# Mutations in an antibody Fv modelled against a Bacillaceae flagellar protein

The antibody Fv covered a largely hydrophobic surface of its target, a flagellar protein from Bacillaceae. This surface comprised a strand near the C-terminus, a neighbouring strand, and flanking loops and helices bearing charged residues. All structures and outcomes described here were computed, and none was measured experimentally.

Target sequence: MENGIEKLKHLPLSLYRPIQKKQNDTSFQTLFQEKLTISKHARARLDERNIVISDEKWNLMEDRLSEAKQKGIQDALFLSNEGAFIISVKNSTLITAMNRKEAASQIFTNINGTILLD

Starting Fv: VH: QVQLVQSGAEVKKPGSSVKVSCKASGGTSSSYAISWVRQAPGQGLEWMGGIIPHWGIPNYAQKFQGRVTITADESTSTAYMELSSLRSEDTAVYYCARERYYKGKLSSGFFDSLDIWGQGTTVTVSS VL: QSALTQPASVSASPGQSITISCTGTSSDGVNLNFVSWYQQHPGKAPKLLIFDVSKRPSGVSHRFSGSKSGNTASLTISGLQAEDEADYYCSSPIRYNGDVFGTGTKVTVL

Backbone model:
């Protein structure tokens, strides 16, 4: 569970696993992984639409967020079976969420990156 | 391997519309984006727009906004590009193209490395 | 018109190396971290040579290499062969989820 000092600070509820922390290929990138926060608006949208994001998918989203930031993406559309997510990469924030039907009727004019999670 | 097969050549009058089809065969999921690219005689490549068929999400180059409609039919693995209000300047070869994606690939925009191309469809607009 | 500018033509003798430039700026919304390169022979569809600046798809010769520096991406063809005579296009994502192609470069093998 706890992997380095920053993870200890961010995981006070989870009581323990060793700092185990790394696989060399992923460990170095993971050490610089951005944490993705959820805006108030996005939380309301997730609740309203009954969208549940698994821990596995959340971790994938954070991995892709880190890569997106390194490659100059500022605003991204993440697509998964659970829904479509607008991410401010600059601010490391989930801005809003919508279900698949809502996404199909949208015109996404202010994003510069797209990630297919499934 | 995925192959993209396009509908045949068309001759059109100014002011009419054309609808070109692009059928994927031997293919995988329709989650991958399909782009439409045209090339007028003696000219360079011009991106027109594209669609993510599984999601029904289209996007269009600003130049073609309002004249182009890109759609897809997952049940037939076919994408369509319709260009309306044709002019002689629309005479070109029209290609569909698809990126061979893997799950979780990061793209900047929808349509950024096109490695599978259709054979092209010649559209001639003449009076 | 295009946000990506290439030289109109480049020529060299067999066995030589050439480099084709592709220049764009972030103020135009291009992102050269995702630049691709295409080869097109007359009457044929384009073929992807390079993606993500420098990666080669399976089956593309190591004679083709890509790089970028600043606002310029480059395609290098080493050991030029007659079959390399073609048109070459760069492409980049551009703001509002689109793509743009460069102006194109005709390569002539002397």
């Amino acid at each position: 569970m706890e992997n380095g000092i920053e993870k200890l600070k961010h995981l006070p509820l989870s009581l323990y696993r060793p700092i185990q922390k790394k696989q060399n290929d992923t460990s170095f990138q993971t050490l610089f992984q951005e944490k993705l926060t959820i805006s108030k608006h996005a939380r309301a949208r997730l609740d309203e639409r009954n969208i549940v994001i698994s821990d596995e998918k959340w971790n994938l989203m954070e991995d892709r967020l880190s890569e997106a930031k390194q490659k100059g993406i500022q605003d991204a559309l993440f697509l998964s079976n659970e829904g479509a997510f607008i991410i401010s990469v600059k601010n490391s924030t989930l801005i809003t969420a919508m279900n698949r039907k809502e996404a199909a009727s949208q015109i996404f004019t202010n994003i510069n990156g797209t990630i297919l999670l499934d | 391997q995925v192959q993209l097969v396009q509908s045949g050549a068309e001759v059109k009058k100014p002011g009419s519309s054309v609808k070109v089809s692009c059928k994927a065969s031997g293919g995988t999921s329709s989650s991958y984006a399909i782009s439409w690219v045209r090339q007028a005689p003696g000219q360079g490549l011009e991106w027109m727009g594209g669609i993510i068929p599984h999601w029904g999400i289209p996007n269009y180059a600003q130049k073609f906004q309002g004249r182009v409609t890109i759609t897809a039919d997952e049940s037939t693995s076919t994408a369509y590009m319709e260009l309306s209000s044709l002019r002689s300047e629309d005479t070109a070869v029209y290609y569909c193209a698809r990126e061979r994606y893997y799950k979780g690939k990061l793209s900047s925009g929808f349509f950024d490395s096109l490695d599978i191309w259709g054979q092209g469809t010649t559209v001639t607009v003449s009076s | 018109q295009s946000a990506l500018t290439q030289p109109a033509s480049v020529s060299a003798s067999p066995g030589q190396s050439i480099t084709i430039s592709c220049t764009g700026t972030s103020s135009d919304g291009v992102n050269l971290n995702f630049v691709s390169w295409y080869q097109q022979h007359p009457g044929k569809a384009p073929k992807l040579l390079i993606f993500d600046v420098s990666k080669r798809p399976s089956g593309v010769s190591h004679r083709f290499s890509g790089s970028k520096s600043g606002n310029t991406a480059s395609l290098t063809i080493s050991g030029l062969q007659a079959e390399d005579e073609a048109d070459y296009y760069c492409s980049s994502p551009i703001r509002y989820n689109g793509d743009v192609f460069g102006t194109g470069t005709k390569v002539t093998v002397l």

Residues were numbered sequentially along each chain. Initially, heavy-chain CDR-H3 paired with the backbone of target Asn112, Thr114 and Leu116, while CDR-H2 covered target Leu79 and Phe108. Light-chain CDR-L1 met target Lys71, and CDR-L3 reached target Ile111. Each round was compared with the parent sequence, the best design at that point.

## Round 1: heavy-chain tryptophan 55 to phenylalanine and serine 107 to valine; light-chain tyrosine 96 to glutamine

These mutations were predicted to be advantageous and were carried forward. In CDR-H2, the smaller Phe55 ring still covered target Leu79, Ser80 and Arg100. In CDR-H3, Val107, a residue suited to strands, kept the backbone pairing with target Thr114 and added packing there. Light-chain Gln96 made no lasting contact. The individual contributions remained unresolved.

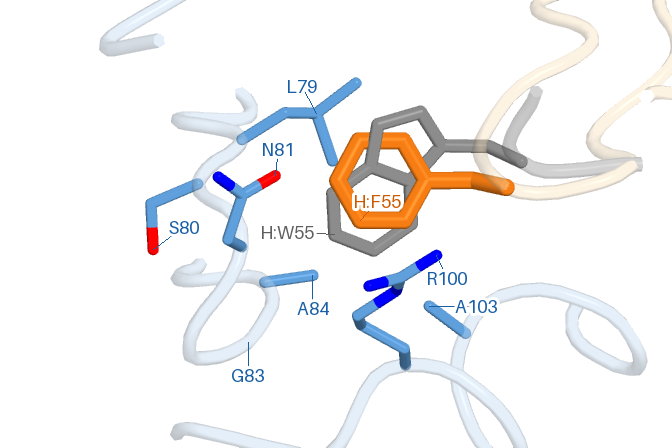
Heavy-chain tryptophan 55 to phenylalanine, with the old side chain gray, the new one orange, and target residues including Leu79 and Arg100 blue. Throughout, dashed lines are the polar contacts of just the one model drawn; the text goes by what most predictions agree on, which may be fewer bonds.

## Round 2: heavy-chain glycine 104 to serine; light-chain phenylalanine 34 to tryptophan

The pair was predicted to be severely damaging and was discarded. Heavy-chain Gly104 had hydrogen-bonded to target Arg64 and Leu116, while light-chain Phe34 lay against target Lys71 and Ile73. Either enlargement could have caused crowding, but the variant could not be placed reliably.

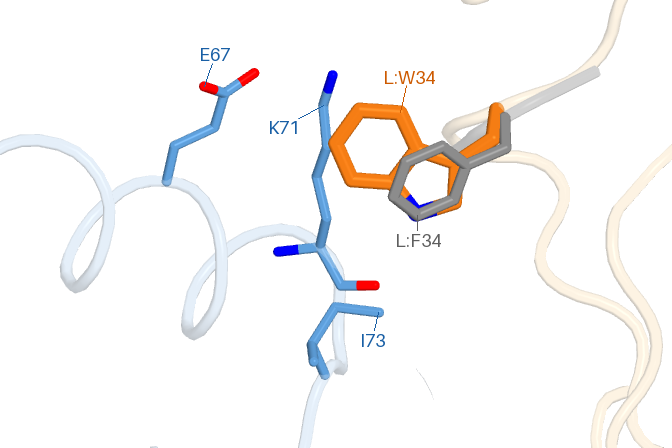
Light-chain phenylalanine 34 to tryptophan, overlaid on the parent pose near target Lys71 and Ile73.

## Round 3: heavy-chain leucine 106 to isoleucine

Predicted to be advantageous, this CDR-H3 mutation entered the parent sequence. The side chain stayed against target Glu67, Ala68 and Ile115 but exchanged Lys71 and Ile73 for Arg64. Branching nearer the backbone may have suited this space between helix and strand.

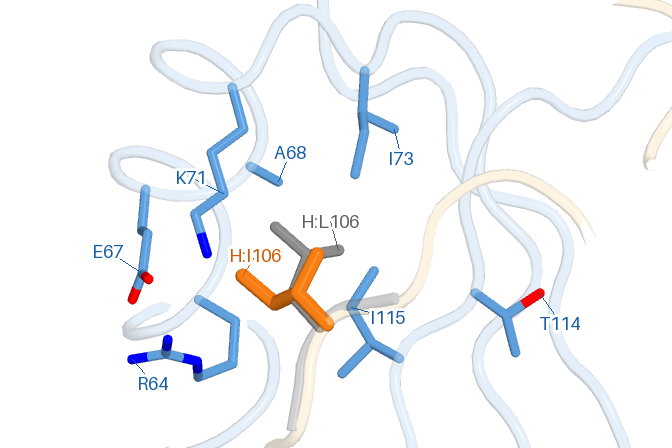
Heavy-chain leucine 106 to isoleucine among target Arg64, Glu67, Ala68 and Ile115.

## Round 4: heavy-chain isoleucine 57 to valine, glycine 104 to leucine and glycine 109 to tyrosine

This set was dropped, having been predicted to be highly damaging. Heavy-chain Ile57 had covered target Ala103, Ala104 and Phe108, while the glycines lay beside target Leu116 and Asn112. Bulky replacements might have obstructed the close approach of CDR-H3, although no dependable complex emerged to show it.

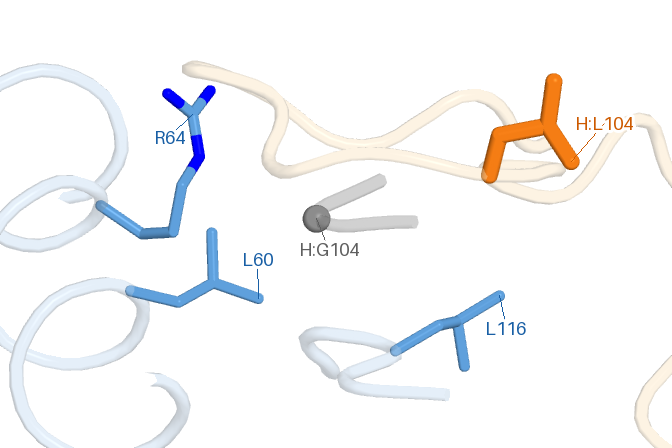
Heavy-chain glycine 104 to leucine, overlaid on the parent pose near target Leu60, Arg64 and Leu116.

## Round 5: heavy-chain phenylalanine 55 to lysine; light-chain asparagine 31 to arginine and phenylalanine 34 to leucine

The combination was predicted to be strongly damaging, so the parent sequence stood. The new contacts were uncertain. Heavy-chain Lys55 would have brought positive charge to target Leu79 and Arg100, where a ring had rested. Light-chain Arg31 replaced a hydrogen-bond partner of target Lys71, so charge repulsion was plausible at both sites.

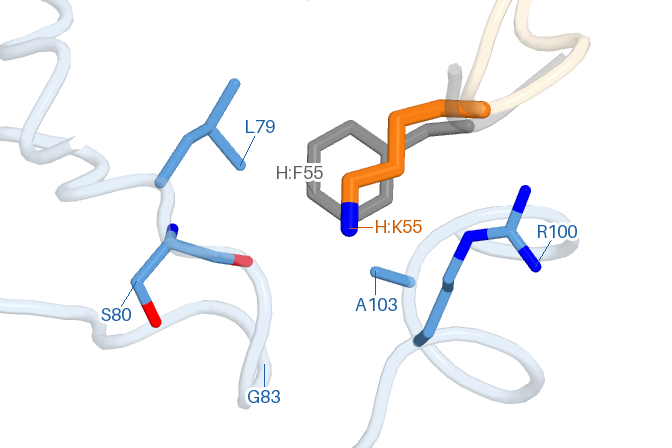
Heavy-chain phenylalanine 55 to lysine, overlaid on the parent pose near target Leu79 and Arg100.

## Round 6: heavy-chain glycine 104 to proline and lysine 105 to arginine

Together, these CDR-H3 mutations were predicted to be severely damaging, and neither was kept. Both original residues had paired with the backbone of target Leu116. Proline lacks an amide hydrogen and restricts backbone shape, which may have disrupted that pairing, though the variant's placement was unreliable.

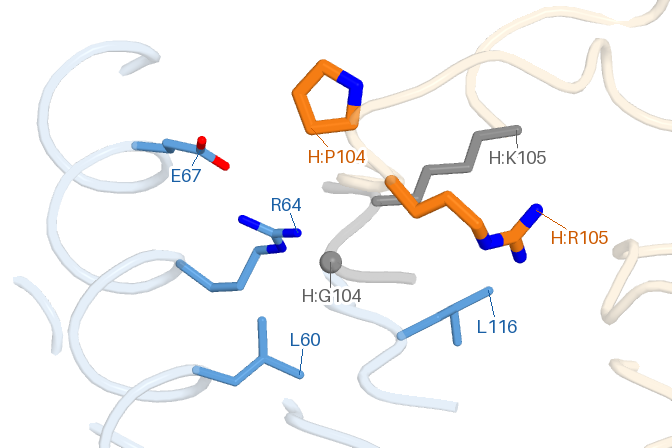
Heavy-chain glycine 104 to proline and lysine 105 to arginine, with target Arg64, Glu67 and Leu116.

## Round 7: heavy-chain proline 58 to alanine and tyrosine 101 to leucine; light-chain arginine 95 to asparagine

This variant was predicted to be advantageous and became the parent sequence. Heavy-chain Leu101 preserved hydrophobic contact with target Leu116 but released Asp118, against which heavy-chain Lys103 now packed. The other mutated positions had no persistent target contact before or after, so the contacts did not clearly explain the gain.

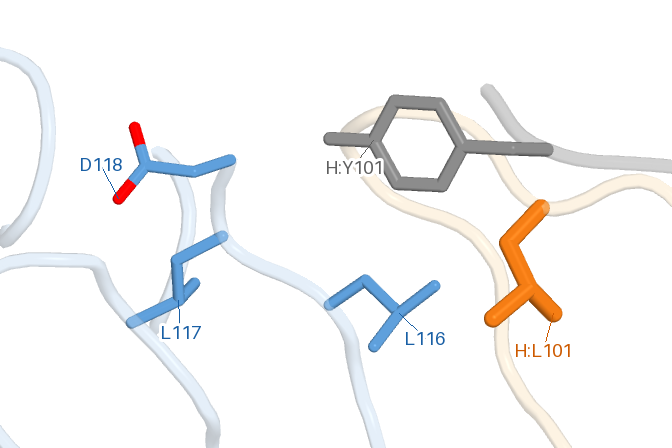
Heavy-chain tyrosine 101 to leucine beside target Leu116, Leu117 and Asp118.

## Round 8: heavy-chain lysine 103 to asparagine

On its own, this CDR-H3 mutation was predicted to be highly damaging and was rejected. Lysine had formed a salt bridge with target Glu56 and lain against Leu60. Asparagine lost both, despite gaining a hydrogen bond to the backbone of target Leu117. Length and positive charge probably mattered here.

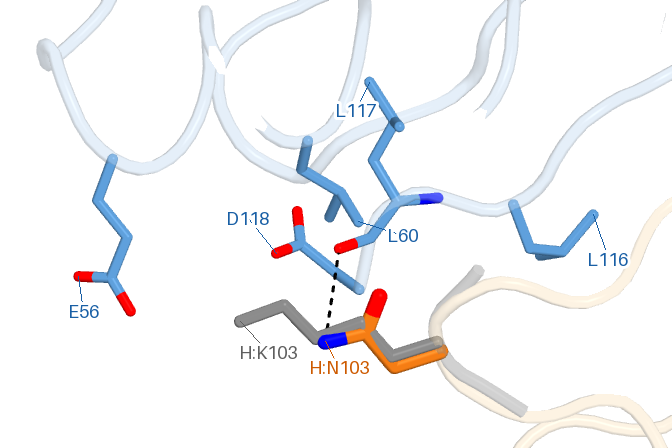
Heavy-chain lysine 103 to asparagine near target Glu56, Leu60 and Leu117.

## Round 9: heavy-chain serine 108 to phenylalanine; light-chain glutamine 96 to tyrosine

The two aromatic mutations were jointly predicted to be advantageous and were retained. Heavy-chain Phe108 reached target Gly72 and Ile73, whereas serine had only grazed the surface. The restored light-chain Tyr96 hydrogen-bonded to target Asp75 and lay along Asn110, Ile111 and Asn112. Light-chain Asn95 also bonded to target Asn112. These gains apparently outweighed some lost CDR-L1 contacts.

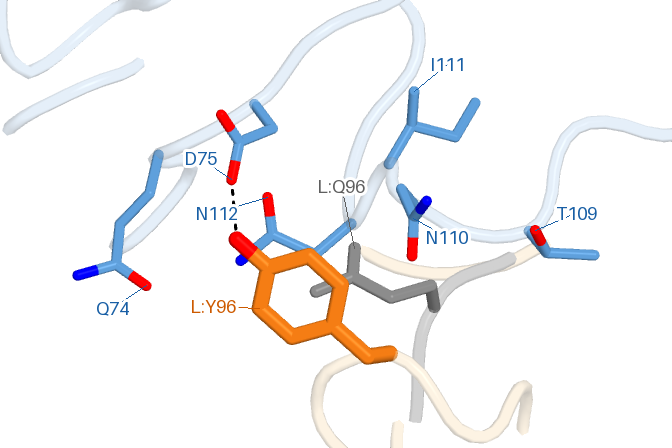
Light-chain glutamine 96 to tyrosine beside target Asp75, Asn110, Ile111 and Asn112.

## Round 10: heavy-chain lysine 103 to isoleucine and phenylalanine 108 to leucine; light-chain tyrosine 96 to phenylalanine

Predicted to be damaging, this set was not adopted. Heavy-chain Ile103 lost target Glu56 and Leu60, and heavy-chain Leu108 retained only target Ile73. Without the hydroxyl, light-chain Phe96 could not hydrogen-bond to target Asp75 and merely brushed Ile111. Any of these losses could have contributed.

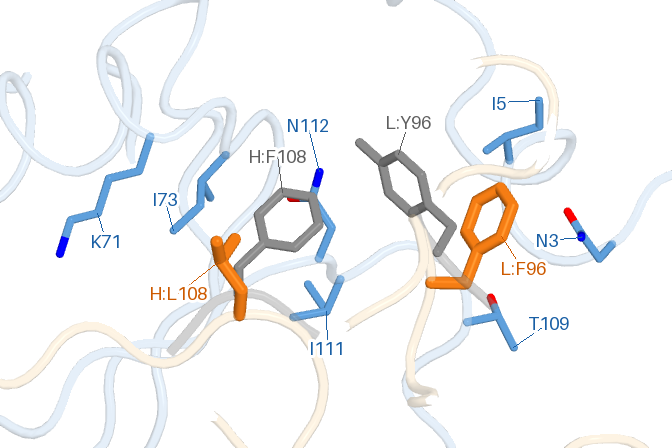
Light-chain tyrosine 96 to phenylalanine and heavy-chain phenylalanine 108 to leucine near target Ile73 and Ile111, with the parent overlaid on the new pose.

## Round 11: heavy-chain histidine 54 to leucine and lysine 105 to leucine; light-chain asparagine 31 to arginine

These mutations were predicted to be strongly damaging and were set aside. Heavy-chain Leu54 lost the hydrogen bond to target Asn81, and light-chain Arg31 lost that to target Lys71. Heavy-chain Leu105 maintained its backbone pairing, while CDR-L3 traded its bonds to target Asp75 and Asn112 for others. The missing polar contacts offered a possible explanation.

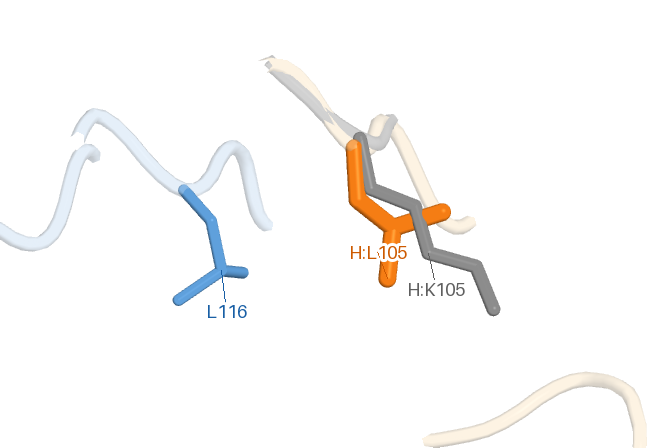
Heavy-chain lysine 105 to leucine beside target Leu116.

## Round 12: heavy-chain isoleucine 106 to valine; light-chain phenylalanine 34 to valine

The paired valines were predicted to be advantageous and joined the parent sequence. Both preserved their predecessors' packing. Target Lys71 gained a hydrogen bond to the heavy-chain Val106 backbone, a salt bridge with heavy-chain Asp112 and contact with heavy-chain Phe108. Smaller neighbours may have given this lysine room to settle.

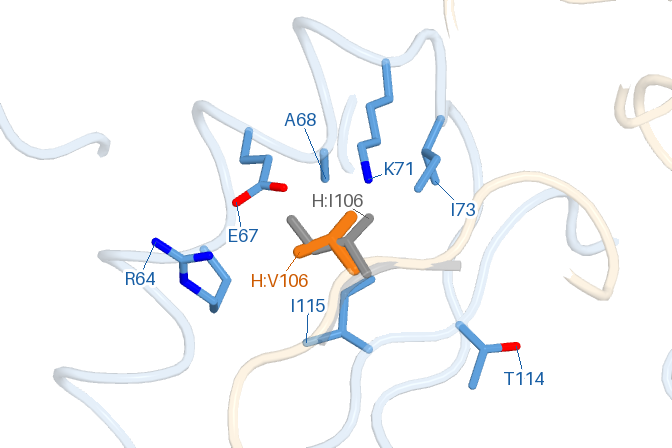
Heavy-chain isoleucine 106 to valine among target Glu67, Ala68, Lys71 and Ile115.

## Round 13: heavy-chain glycine 56 to tyrosine, glycine 104 to histidine and valine 106 to lysine

The result was predicted to be severely damaging, leaving the parent sequence unchanged. No trustworthy arrangement was obtained. All three residues grew, suggesting crowding, and heavy-chain Lys106 would have placed a charge where valine had met the nonpolar target Ala68 and Ile115.

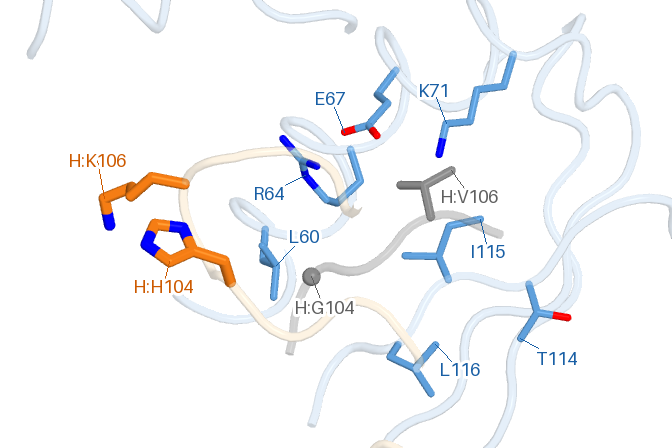
Heavy-chain valine 106 to lysine and glycine 104 to histidine, overlaid on the parent pose near target Arg64, Ile115 and Leu116.

## Round 14: heavy-chain histidine 54 to threonine, isoleucine 57 to leucine and glycine 104 to alanine

This variant, predicted to be highly damaging, was discarded. Heavy-chain Thr54 lost the bond to target Asn81, and heavy-chain Leu57 exchanged target Ala103 for Leu77. Heavy-chain Ala104 kept the backbone bonds that glycine had made. These modest changes did not fully explain so large a setback.

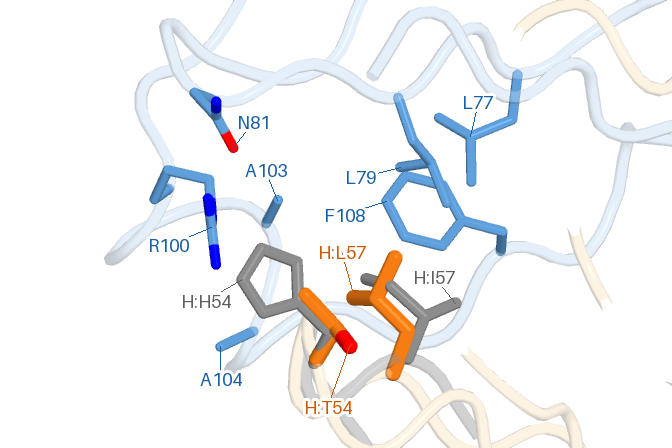
Heavy-chain isoleucine 57 to leucine and histidine 54 to threonine near target Leu79, Asn81 and Phe108.

## Round 15: heavy-chain leucine 101 to proline and valine 107 to threonine; light-chain asparagine 33 to histidine

The set was predicted to be strongly damaging and was not retained. Heavy-chain Leu101 and Val107 had engaged target Leu116 and Thr114, whereas light-chain Asn33 had only skimmed target Gln70. Proline might have distorted CDR-H3, but the complex was too uncertain to assign a cause.

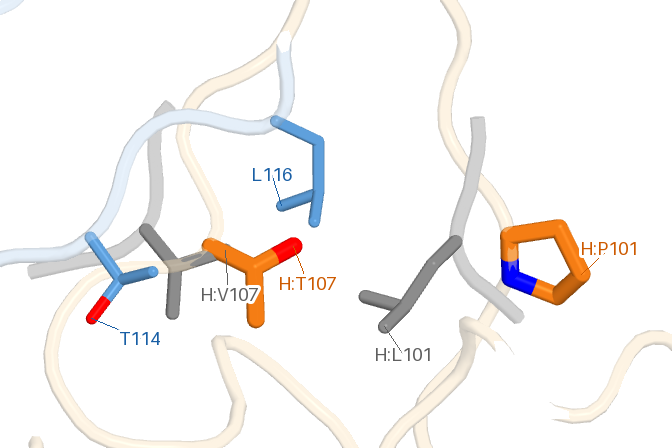
Heavy-chain valine 107 to threonine and leucine 101 to proline, overlaid on the parent pose near target Thr114 and Leu116.

## The final design and the target's preferences

The round 12 design was the best overall and was predicted to be far better than the start. It carried heavy-chain Phe55, Ala58, Leu101, Val106, Val107 and Phe108, with light-chain Val34 and Asn95.

Final Fv: VH: QVQLVQSGAEVKKPGSSVKVSCKASGGTSSSYAISWVRQAPGQGLEWMGGIIPHFGIANYAQKFQGRVTITADESTSTAYMELSSLRSEDTAVYYCARERLYKGKVVFGFFDSLDIWGQGTTVTVSS VL: QSALTQPASVSASPGQSITISCTGTSSDGVNLNVVSWYQQHPGKAPKLLIFDVSKRPSGVSHRFSGSKSGNTASLTISGLQAEDEADYYCSSPINYNGDVFGTGTKVTVL

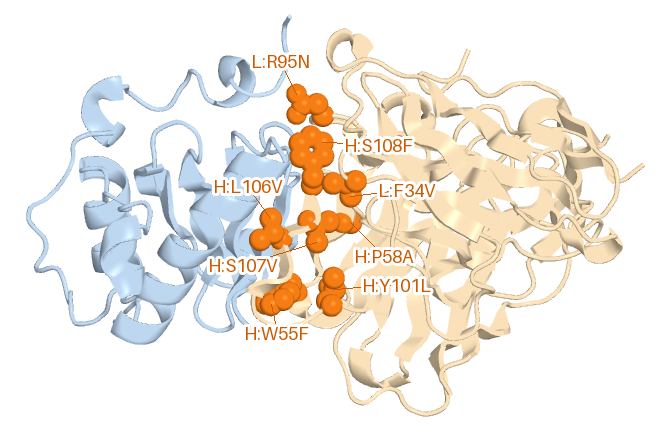
The final complex, with the target pale blue, the binder pale orange and side chains differing from the start as orange spheres.

The predictions favored a CDR-H3 backbone paired along target Asn112, Thr114 and Leu116. On the heavy chain, they favored glycine at 104, a long, positively charged lysine at 103, a compact β-branched hydrophobic residue at 106 and an aromatic ring at 108. In CDR-H2, they favored His54 facing target Asn81, with hydrophobic residues at 55 and 57 over target Leu79. On the light chain, they favored Tyr96 facing target Asp75 and, in combination with heavy-chain Val106, a small residue at 34 beside target Lys71.

The clearest change to avoid was replacing heavy-chain Lys103 with a shorter, neutral residue. The predictions also disfavored every variant that replaced heavy-chain Gly104 or His54, or added positive charge at heavy-chain 55 or 106 or light-chain 31, although those mutations were only tried alongside others.